The target is a lipocalin-like domain-containing protein from Bacteroidota.

Target sequence: MKFNTLKITAVALLSTLVTSCAQRLTGTWTVQRYETVTPGQQGVSLQNIGTMKFKNYGTGEKDLDYTVLGLTRAEHAPFKWTWNDGKYVSITGDDSVFSKTWIIIENKRNHQKWKSTDGTNHIQILELRK

Starting nanobody, numbered sequentially along the chain: QVQLQESGGGLVQAGGSLRLSCTTSGLTSSIIIYSWFRQAPGEEREFVGAISRSDGRTDYADSVKGRFTISRDNAKNTFYLQMNSLKTEDTAVYYCAALSLLRKEGPPLVIYWGQGTQVTVSS

A model of the two together, with the target as the first chain:
Amino acid sequence: MKFNTLKITAVALLSTLVTSCAQRLTGTWTVQRYETVTPGQQGVSLQNIGTMKFKNYGTGEKDLDYTVLGLTRAEHAPFKWTWNDGKYVSITGDDSVFSKTWIIIENKRNHQKWKSTDGTNHIQILELRK
Amino acid sequence: QVQLQESGGGLVQAGGSLRLSCTTSGLTSSIIIYSWFRQAPGEEREFVGAISRSDGRTDYADSVKGRFTISRDNAKNTFYLQMNSLKTEDTAVYYCAALSLLRKEGPPLVIYWGQGTQVTVSS
């Protein structure tokens, strides 16, 4: 009966459960690691580049500074996010490497690990720490 | 998807000048940073200078500030390293590099390297 009752109220309960799991993501996270894996080519490896703040109701702010090939890039911008059934996080906003759909690999209270691919051999890894 | 080729290396006397060129081809509109590195025998590759493709902002290693100038010509898909007041310690293989932001779904950052050109500074 719990599964059948859950199925009848599934939209509300699943929305509540997804919202409850998304509560783990809210707060301010240090971007501990951003890495790209590019076969046959040198990838990018960045560590401790700043913060991403995930707010209630699917908004957020990023405050990132990082150096690649000798030049610093700054990303100080709002973003929007959605939590998709514990499998994906979608980030939208400015035109940046962070604005994409991420596959959730680890979802812990103080550690997030996400992966993305563009449908080719370019793999991106994002790790967040509280 | 981006190819880089250095040219202009050679032998030059200390105190002299040399201009390196890096010609880019392929998906060159994806490039956001142009950079020069160098590597002396038995040493790690070291940063020399960089320029932003869009706004021309530059930065240089302390060892070359005031002597080297990086520039770009976006219409020719080429960027340059002007090296003045050369010293024997500037002897190295010079590599150009480019950072690209690929405009695909989930746009990754990708680094491309040239094959290197020898610069030899004689006393």
């Amino acid at each position: 009966m719990k599964f059948n009752t859950l199925k009848i109220t599934a939209v509300a309960l699943l929305s509540t459960l997804v919202t409850s799991c998304a509560q783990r993501l809210t707060g301010t996270w240090t971007v501990q690691r951003y890495e790209t894996v590019t076969p046959g080519q040198q990838g990018v490896s960045l560590q401790n580049i700043g913060t991403m703040k995930f707010k209630n109701y699917g908004t957020g702010e990023k405050d990132l500074d990082y150096t690649v090939l000798g030049l610093t890039r700054a990303e100080h911008a709002p973003f929007k996010w959605t939590w998709n059934d514990g499998k994906y996080v979608s980030i939208t906003g400015d035109d940046s490497v962070f604005s994409k759909t991420w596959i959730i690999i680890e979802n812990k209270r103080n550690h997030q690990k996400w992966k993305s691919t563009d449908g080719t051999n370019h793999i991106q890894i994002l790790e967040l720490r509280k | 998807q981006v190819q880089l080729q250095e040219s202009g290396g050679g032998l030059v006397q200390a105190g002299g000048s040399l201009r390196l060129s890096c010609t880019t081809s392929g998906l060159t509109s994806s490039i956001i940073i142009y950079s020069w590195f160098r590597q002396a025998p038995g040493e790690e590759r070291e940063f020399v200078g960089a320029i932003s493709r869009s706004d021309g902002r530059t930065d240089y290693a302390d060892s070359v500030k005031g002597r080297f100038t990086i520039s770009r010509d976006n219409a020719k898909n080429t960027f340059y390293l002007q090296m003045n007041s050369l010293k024997t310690e500037d002897t190295a293989v010079y590599y150009c590099a480019a950072l690209s932001l690929l405009r695909k779904e989930g746009p990754p950052l990708v680094i491309y390297w040239g094959q290197g050109t020898q610069v030899t500074v004689s006393s």

All structures and binding outcomes here came from computation, not measurement.

In the I51D+I111Y variant, predicted binding was weaker than in the reference, the best design so far and here the starting nanobody. In CDR3, Y111 kept isoleucine's contacts with target V44 and L69 and added G43, while position 51 in CDR2 only grazed target L71 either way. The contacts left the decline unexplained.

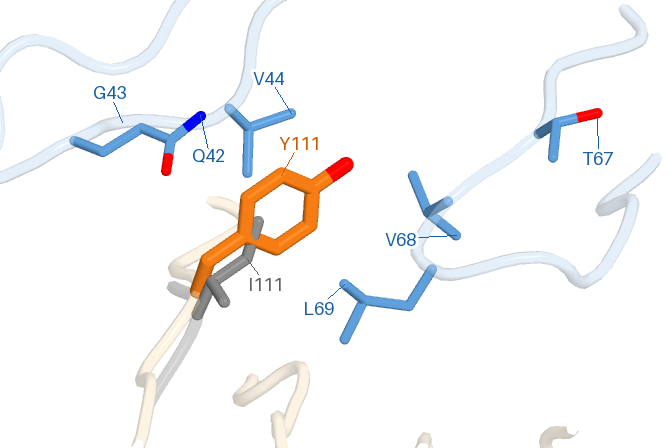
I111Y beside target Q42, V44 and L69, with the old side chain gray, the new one orange and target residues blue. Each close-up shows one of several predicted models, with close polar atoms joined by dashes; some don't hold up in repeat predictions, and the text doesn't count them.

Modelling placed I32L+G106S above the reference, and both edits were kept. In CDR1, L32 loosened its contact with target R73, which neighboring I33 picked up. In CDR3, S106 gave up glycine's backbone hydrogen bond to target Q124 and lay lightly against K100, D118 and Q124. Neither change clearly accounted for the gain.

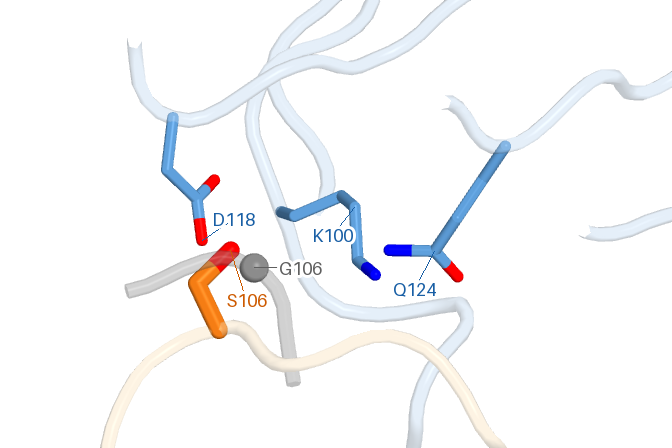
G106S near target K100, D118 and Q124.

The predicted effect of A98P+L102Y was strongly detrimental. Y102 left target H122 for D95 and S96, hydrogen bonding to the D95 backbone. However, the pose shifted, and binder S35 lost its packing and hydrogen bond with target L69. Proline restricts the backbone, so P98 may have distorted the base of CDR3.

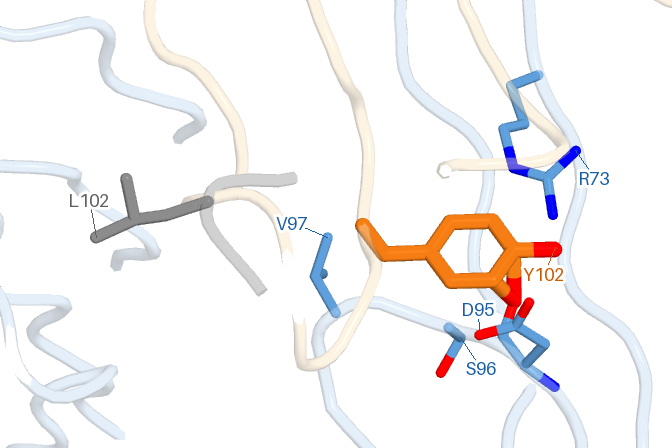
L102Y near target D95, S96 and V97, with the old binder laid onto the new pose.

S54E+P108Y was a predicted improvement and became the reference. Proline at 108 had rested against target T36, H122 and Q124; tyrosine kept the last two and added a hydrogen bond to H122. Position 54 made no lasting contact before or after, so the tyrosine, offering both a ring and a polar group, was the likelier contributor.

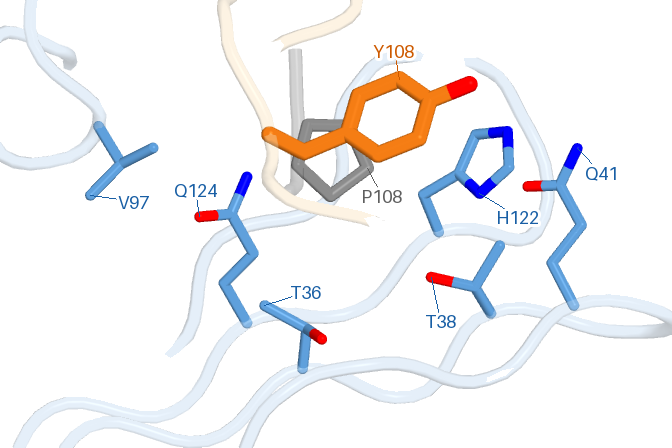
P108Y among target T36, H122 and Q124.

The binder with A97W+L101R was predicted to underperform the reference by a wide margin. R101 formed a salt bridge with target D95, which leucine had only brushed. W97 still met target L69, but binder S35 lost hold of that residue. Tryptophan may have crowded a site suited to alanine, outweighing the new charge pair.

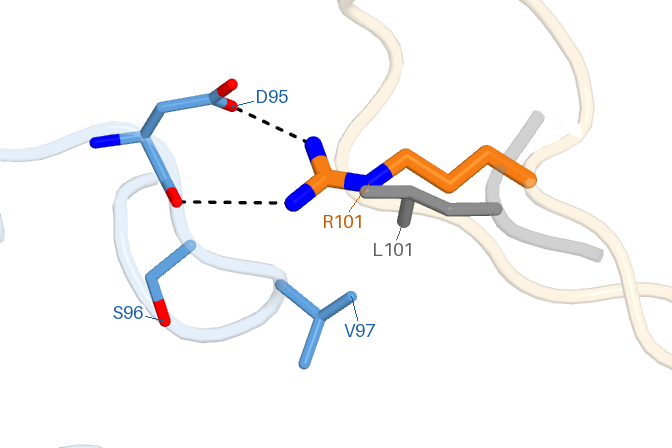
L101R beside target D95, S96 and V97.

Under I33V+S106A, the modelled interface became much weaker. The shorter V33 retained target L71 but no longer reached R73. Serine 106 had by now acquired a hydrogen bond to target D118, which alanine lost. Either loss could have mattered.

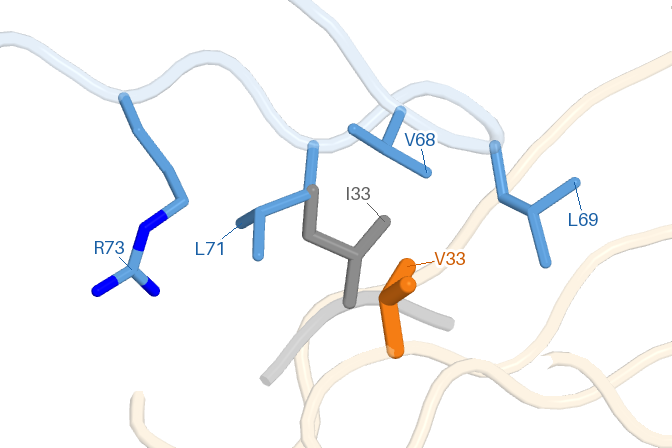
I33V near target L71 and R73.

In the S35G+I111T variant, binding was computed to be weaker than in the reference. Glycine removed serine's packing and hydrogen bond with target L69. T111 hydrogen bonded to the backbone of target Q42 and G43 but lost isoleucine's packing against Q42 and V44, plausibly a poor trade on this partly hydrophobic patch.

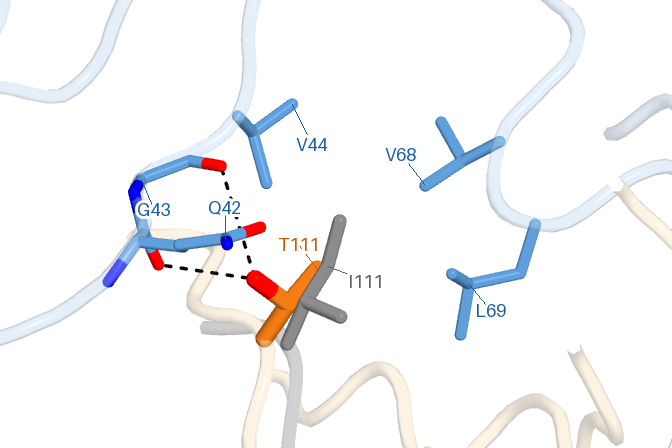
I111T near target Q42, G43, V44 and L69.

Predictions put S35L+L99F far below the reference. L35 still touched target L69 but had no hydroxyl to bond with its backbone, and F99 lay against target V68 as leucine had. The pose shifted and binder L32 and I33 left target R73, suggesting that the added bulk fitted poorly.

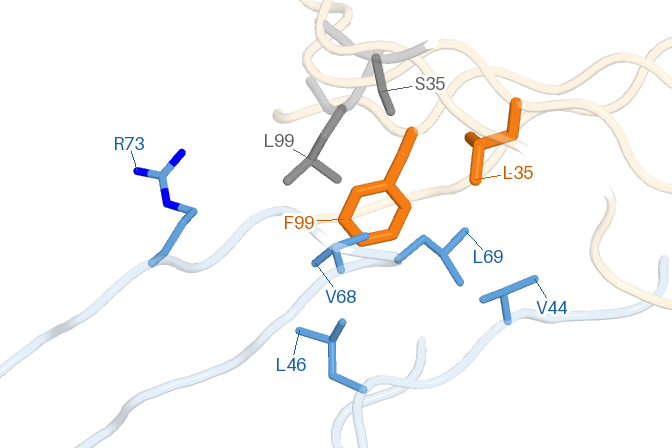
S35L and L99F around target V68 and L69.

The computed effect of S52N+Y108N was unfavorable. N108 hydrogen bonded to target D118 and Q124 but gave up both the packing and the bond with H122. N52 lost a faint contact with target L71, and binder S35 lost its bond to target L69. New polar contacts apparently did not compensate.

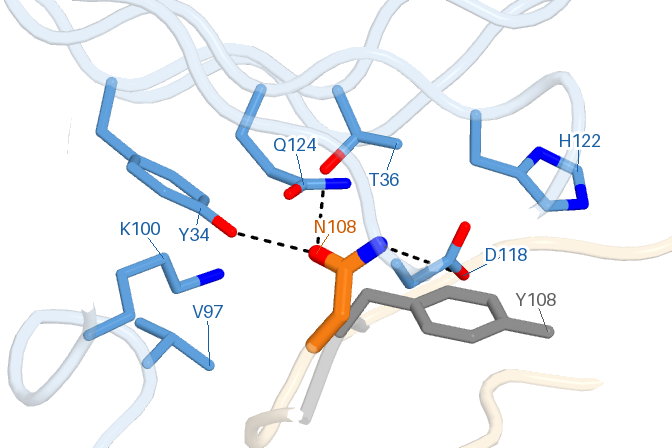
Y108N among target D118, H122 and Q124.

S35N+I111T brought a large predicted impairment. N35 preserved serine's packing and hydrogen bond with target L69, yet binder F47 lost that leucine, and T111 again missed target V44. This pair fared worse than S35G+I111T, suggesting that excess size at 35 cost more than a missing hydrogen bond.

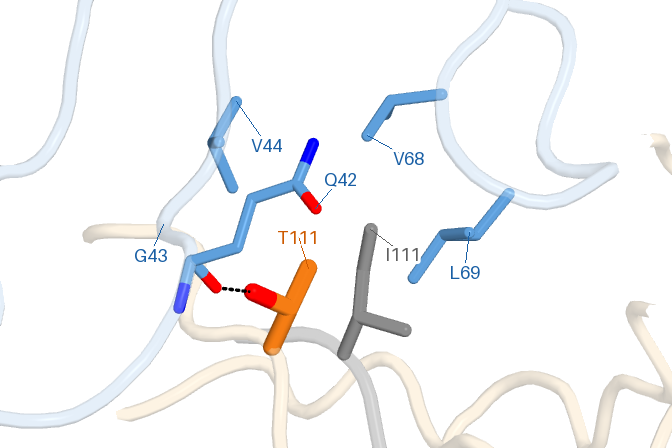
I111T beside target Q42, V44 and L69.

The binder with L101F+L102I was predicted to outbind the reference and replaced it. F101 lay against target D95, S96 and V97, where leucine had made only glancing contact, while position 102 had no stable contact either way. Binder S106 also gained hydrogen bonds to target S116 and Q124. The broad ring probably covered this loop better, though it was not tested alone.

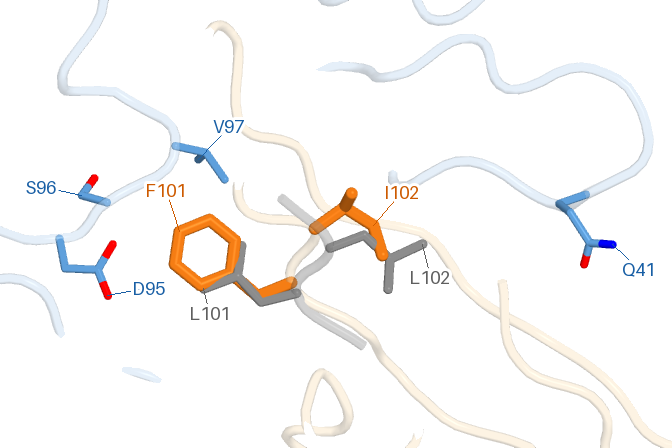
L101F and L102I near target D95, S96 and V97.

Under E105G+S106D, the predicted interface became neither appreciably stronger nor weaker, and the reference stayed. D106 kept serine's hydrogen bonds to target S116 and Q124 and added a salt bridge to K100 and backbone bonds involving T117 and D118. G105 merely skimmed target D118. The cost of stripping water from a carboxylate, close to an acidic residue, may have offset the additions.

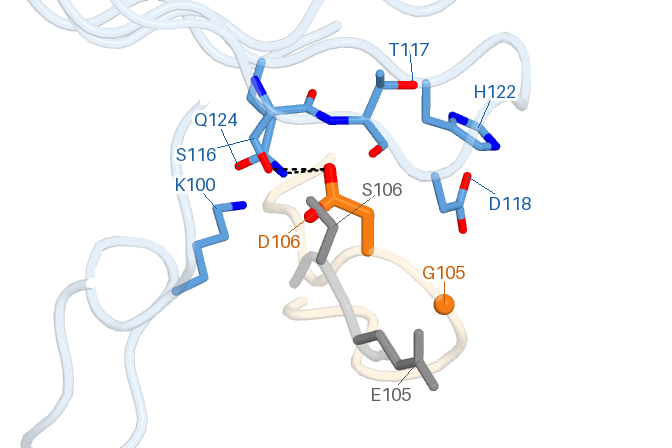
S106D and E105G near target K100, S116, D118 and Q124.

In the L32M+I111F variant, modelled binding was weaker than in the reference. M32 met target R73 as leucine had. F111 retained target V44 and L69 but lost Q42, including a hydrogen bond between the two backbones, and binder S35 came away from target L69. The ring may have been too bulky for this site.

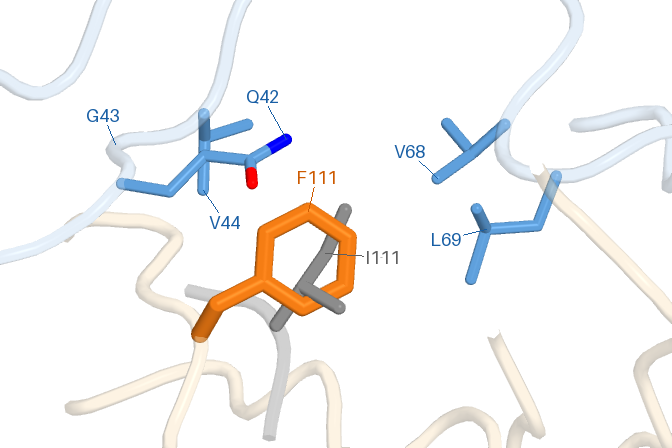
I111F beside target Q42, V44 and L69.

Modelling ranked S106F+Y108A below the reference. F106 still lay against target T117 and D118 but could not reproduce serine's hydrogen bonds to S116 and Q124. A108 kept only target Q124, losing T36 and H122. Both edits removed a bonding hydroxyl, and their costs could not be separated.

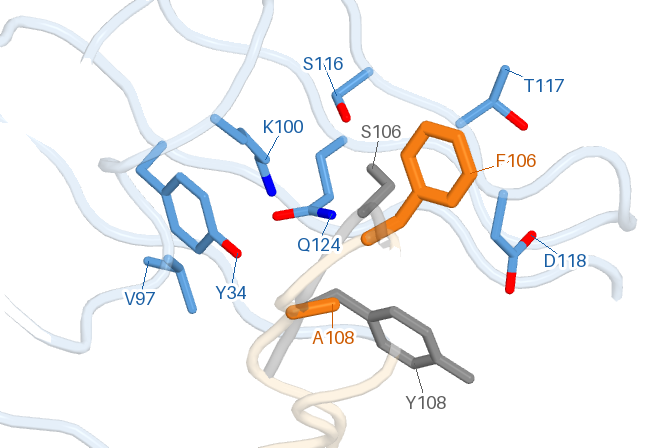
S106F and Y108A near target S116, T117, D118 and Q124.

The predicted effect of V110L+I111W was detrimental. L110 exchanged target Q41 for H122. W111, like phenylalanine, kept target V44 and L69 but lost Q42, and binder S35 again lost its bond to target L69. The recurrence suggested that rings at 111 disturbed the surrounding fit.

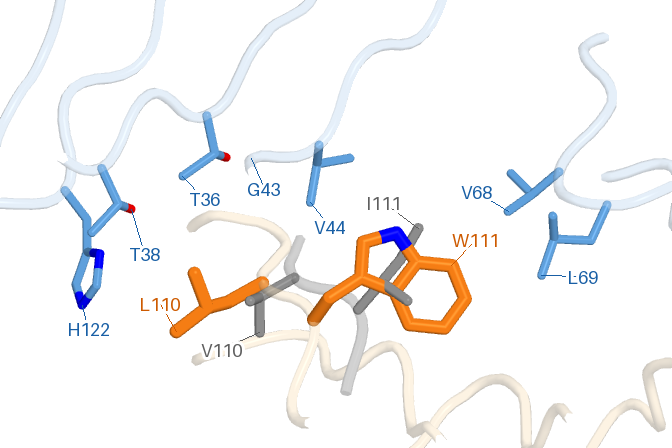
I111W and V110L near target V44, L69 and H122.

D59I+S106D made little predicted difference and was not kept. In CDR2, I59 settled against target L71, which aspartate had scarcely reached. D106 again kept serine's hydrogen bonds and paired with target K100. With either partner edit, aspartate appeared to be tolerated without offering an advantage.

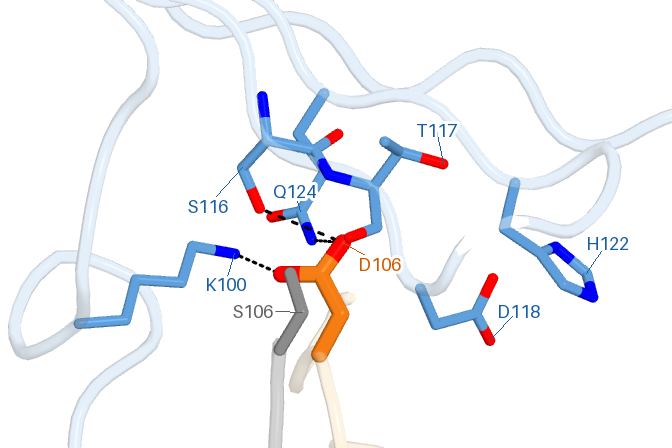
S106D among target K100, S116, D118 and Q124.

The best design carried I32L+S54E+L101F+L102I+G106S+P108Y. It was predicted to bind far better than the starting nanobody, with a confidently modelled interface.

Final sequence: QVQLQESGGGLVQAGGSLRLSCTTSGLTSSILIYSWFRQAPGEEREFVGAISREDGRTDYADSVKGRFTISRDNAKNTFYLQMNSLKTEDTAVYYCAALSFIRKESPYLVIYWGQGTQVTVSS

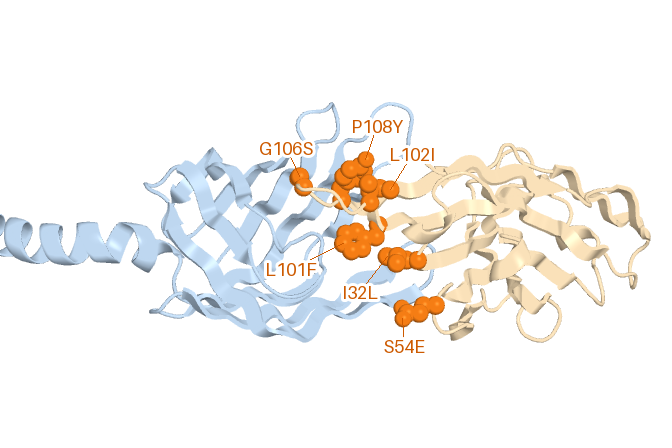
The final complex, with the target pale blue, the binder pale orange and the side chains that differ from the start as orange spheres.

Overall, the predictions favored a close fit around target L69, supplied by small binder residues S35 and A97, framework aromatics F37 and F47, and I111, which also met target V44 and Q42. Alongside these, they favored aliphatic L32 and I33 over target R73 and, for I33, L71. Binder R103 retained its salt bridge to target D95, and L109 its backbone bond to target T36, though neither was varied.

In CDR3, the preferred side chains were phenylalanine at 101 against target D95 to V97, tyrosine at 108 against target H122 and Q124, and a small hydrogen-bonding residue at 106, serine or aspartate, near target S116 and Q124. Because edits came in pairs, these preferences remained inferences. The predictions disfavored designs with added bulk at 35 or 97, glycine at 35, proline at 98, rings or threonine at 111, nonpolar side chains at 106, or short ones at 108. New salt bridges brought no predicted gain in the designs that formed them.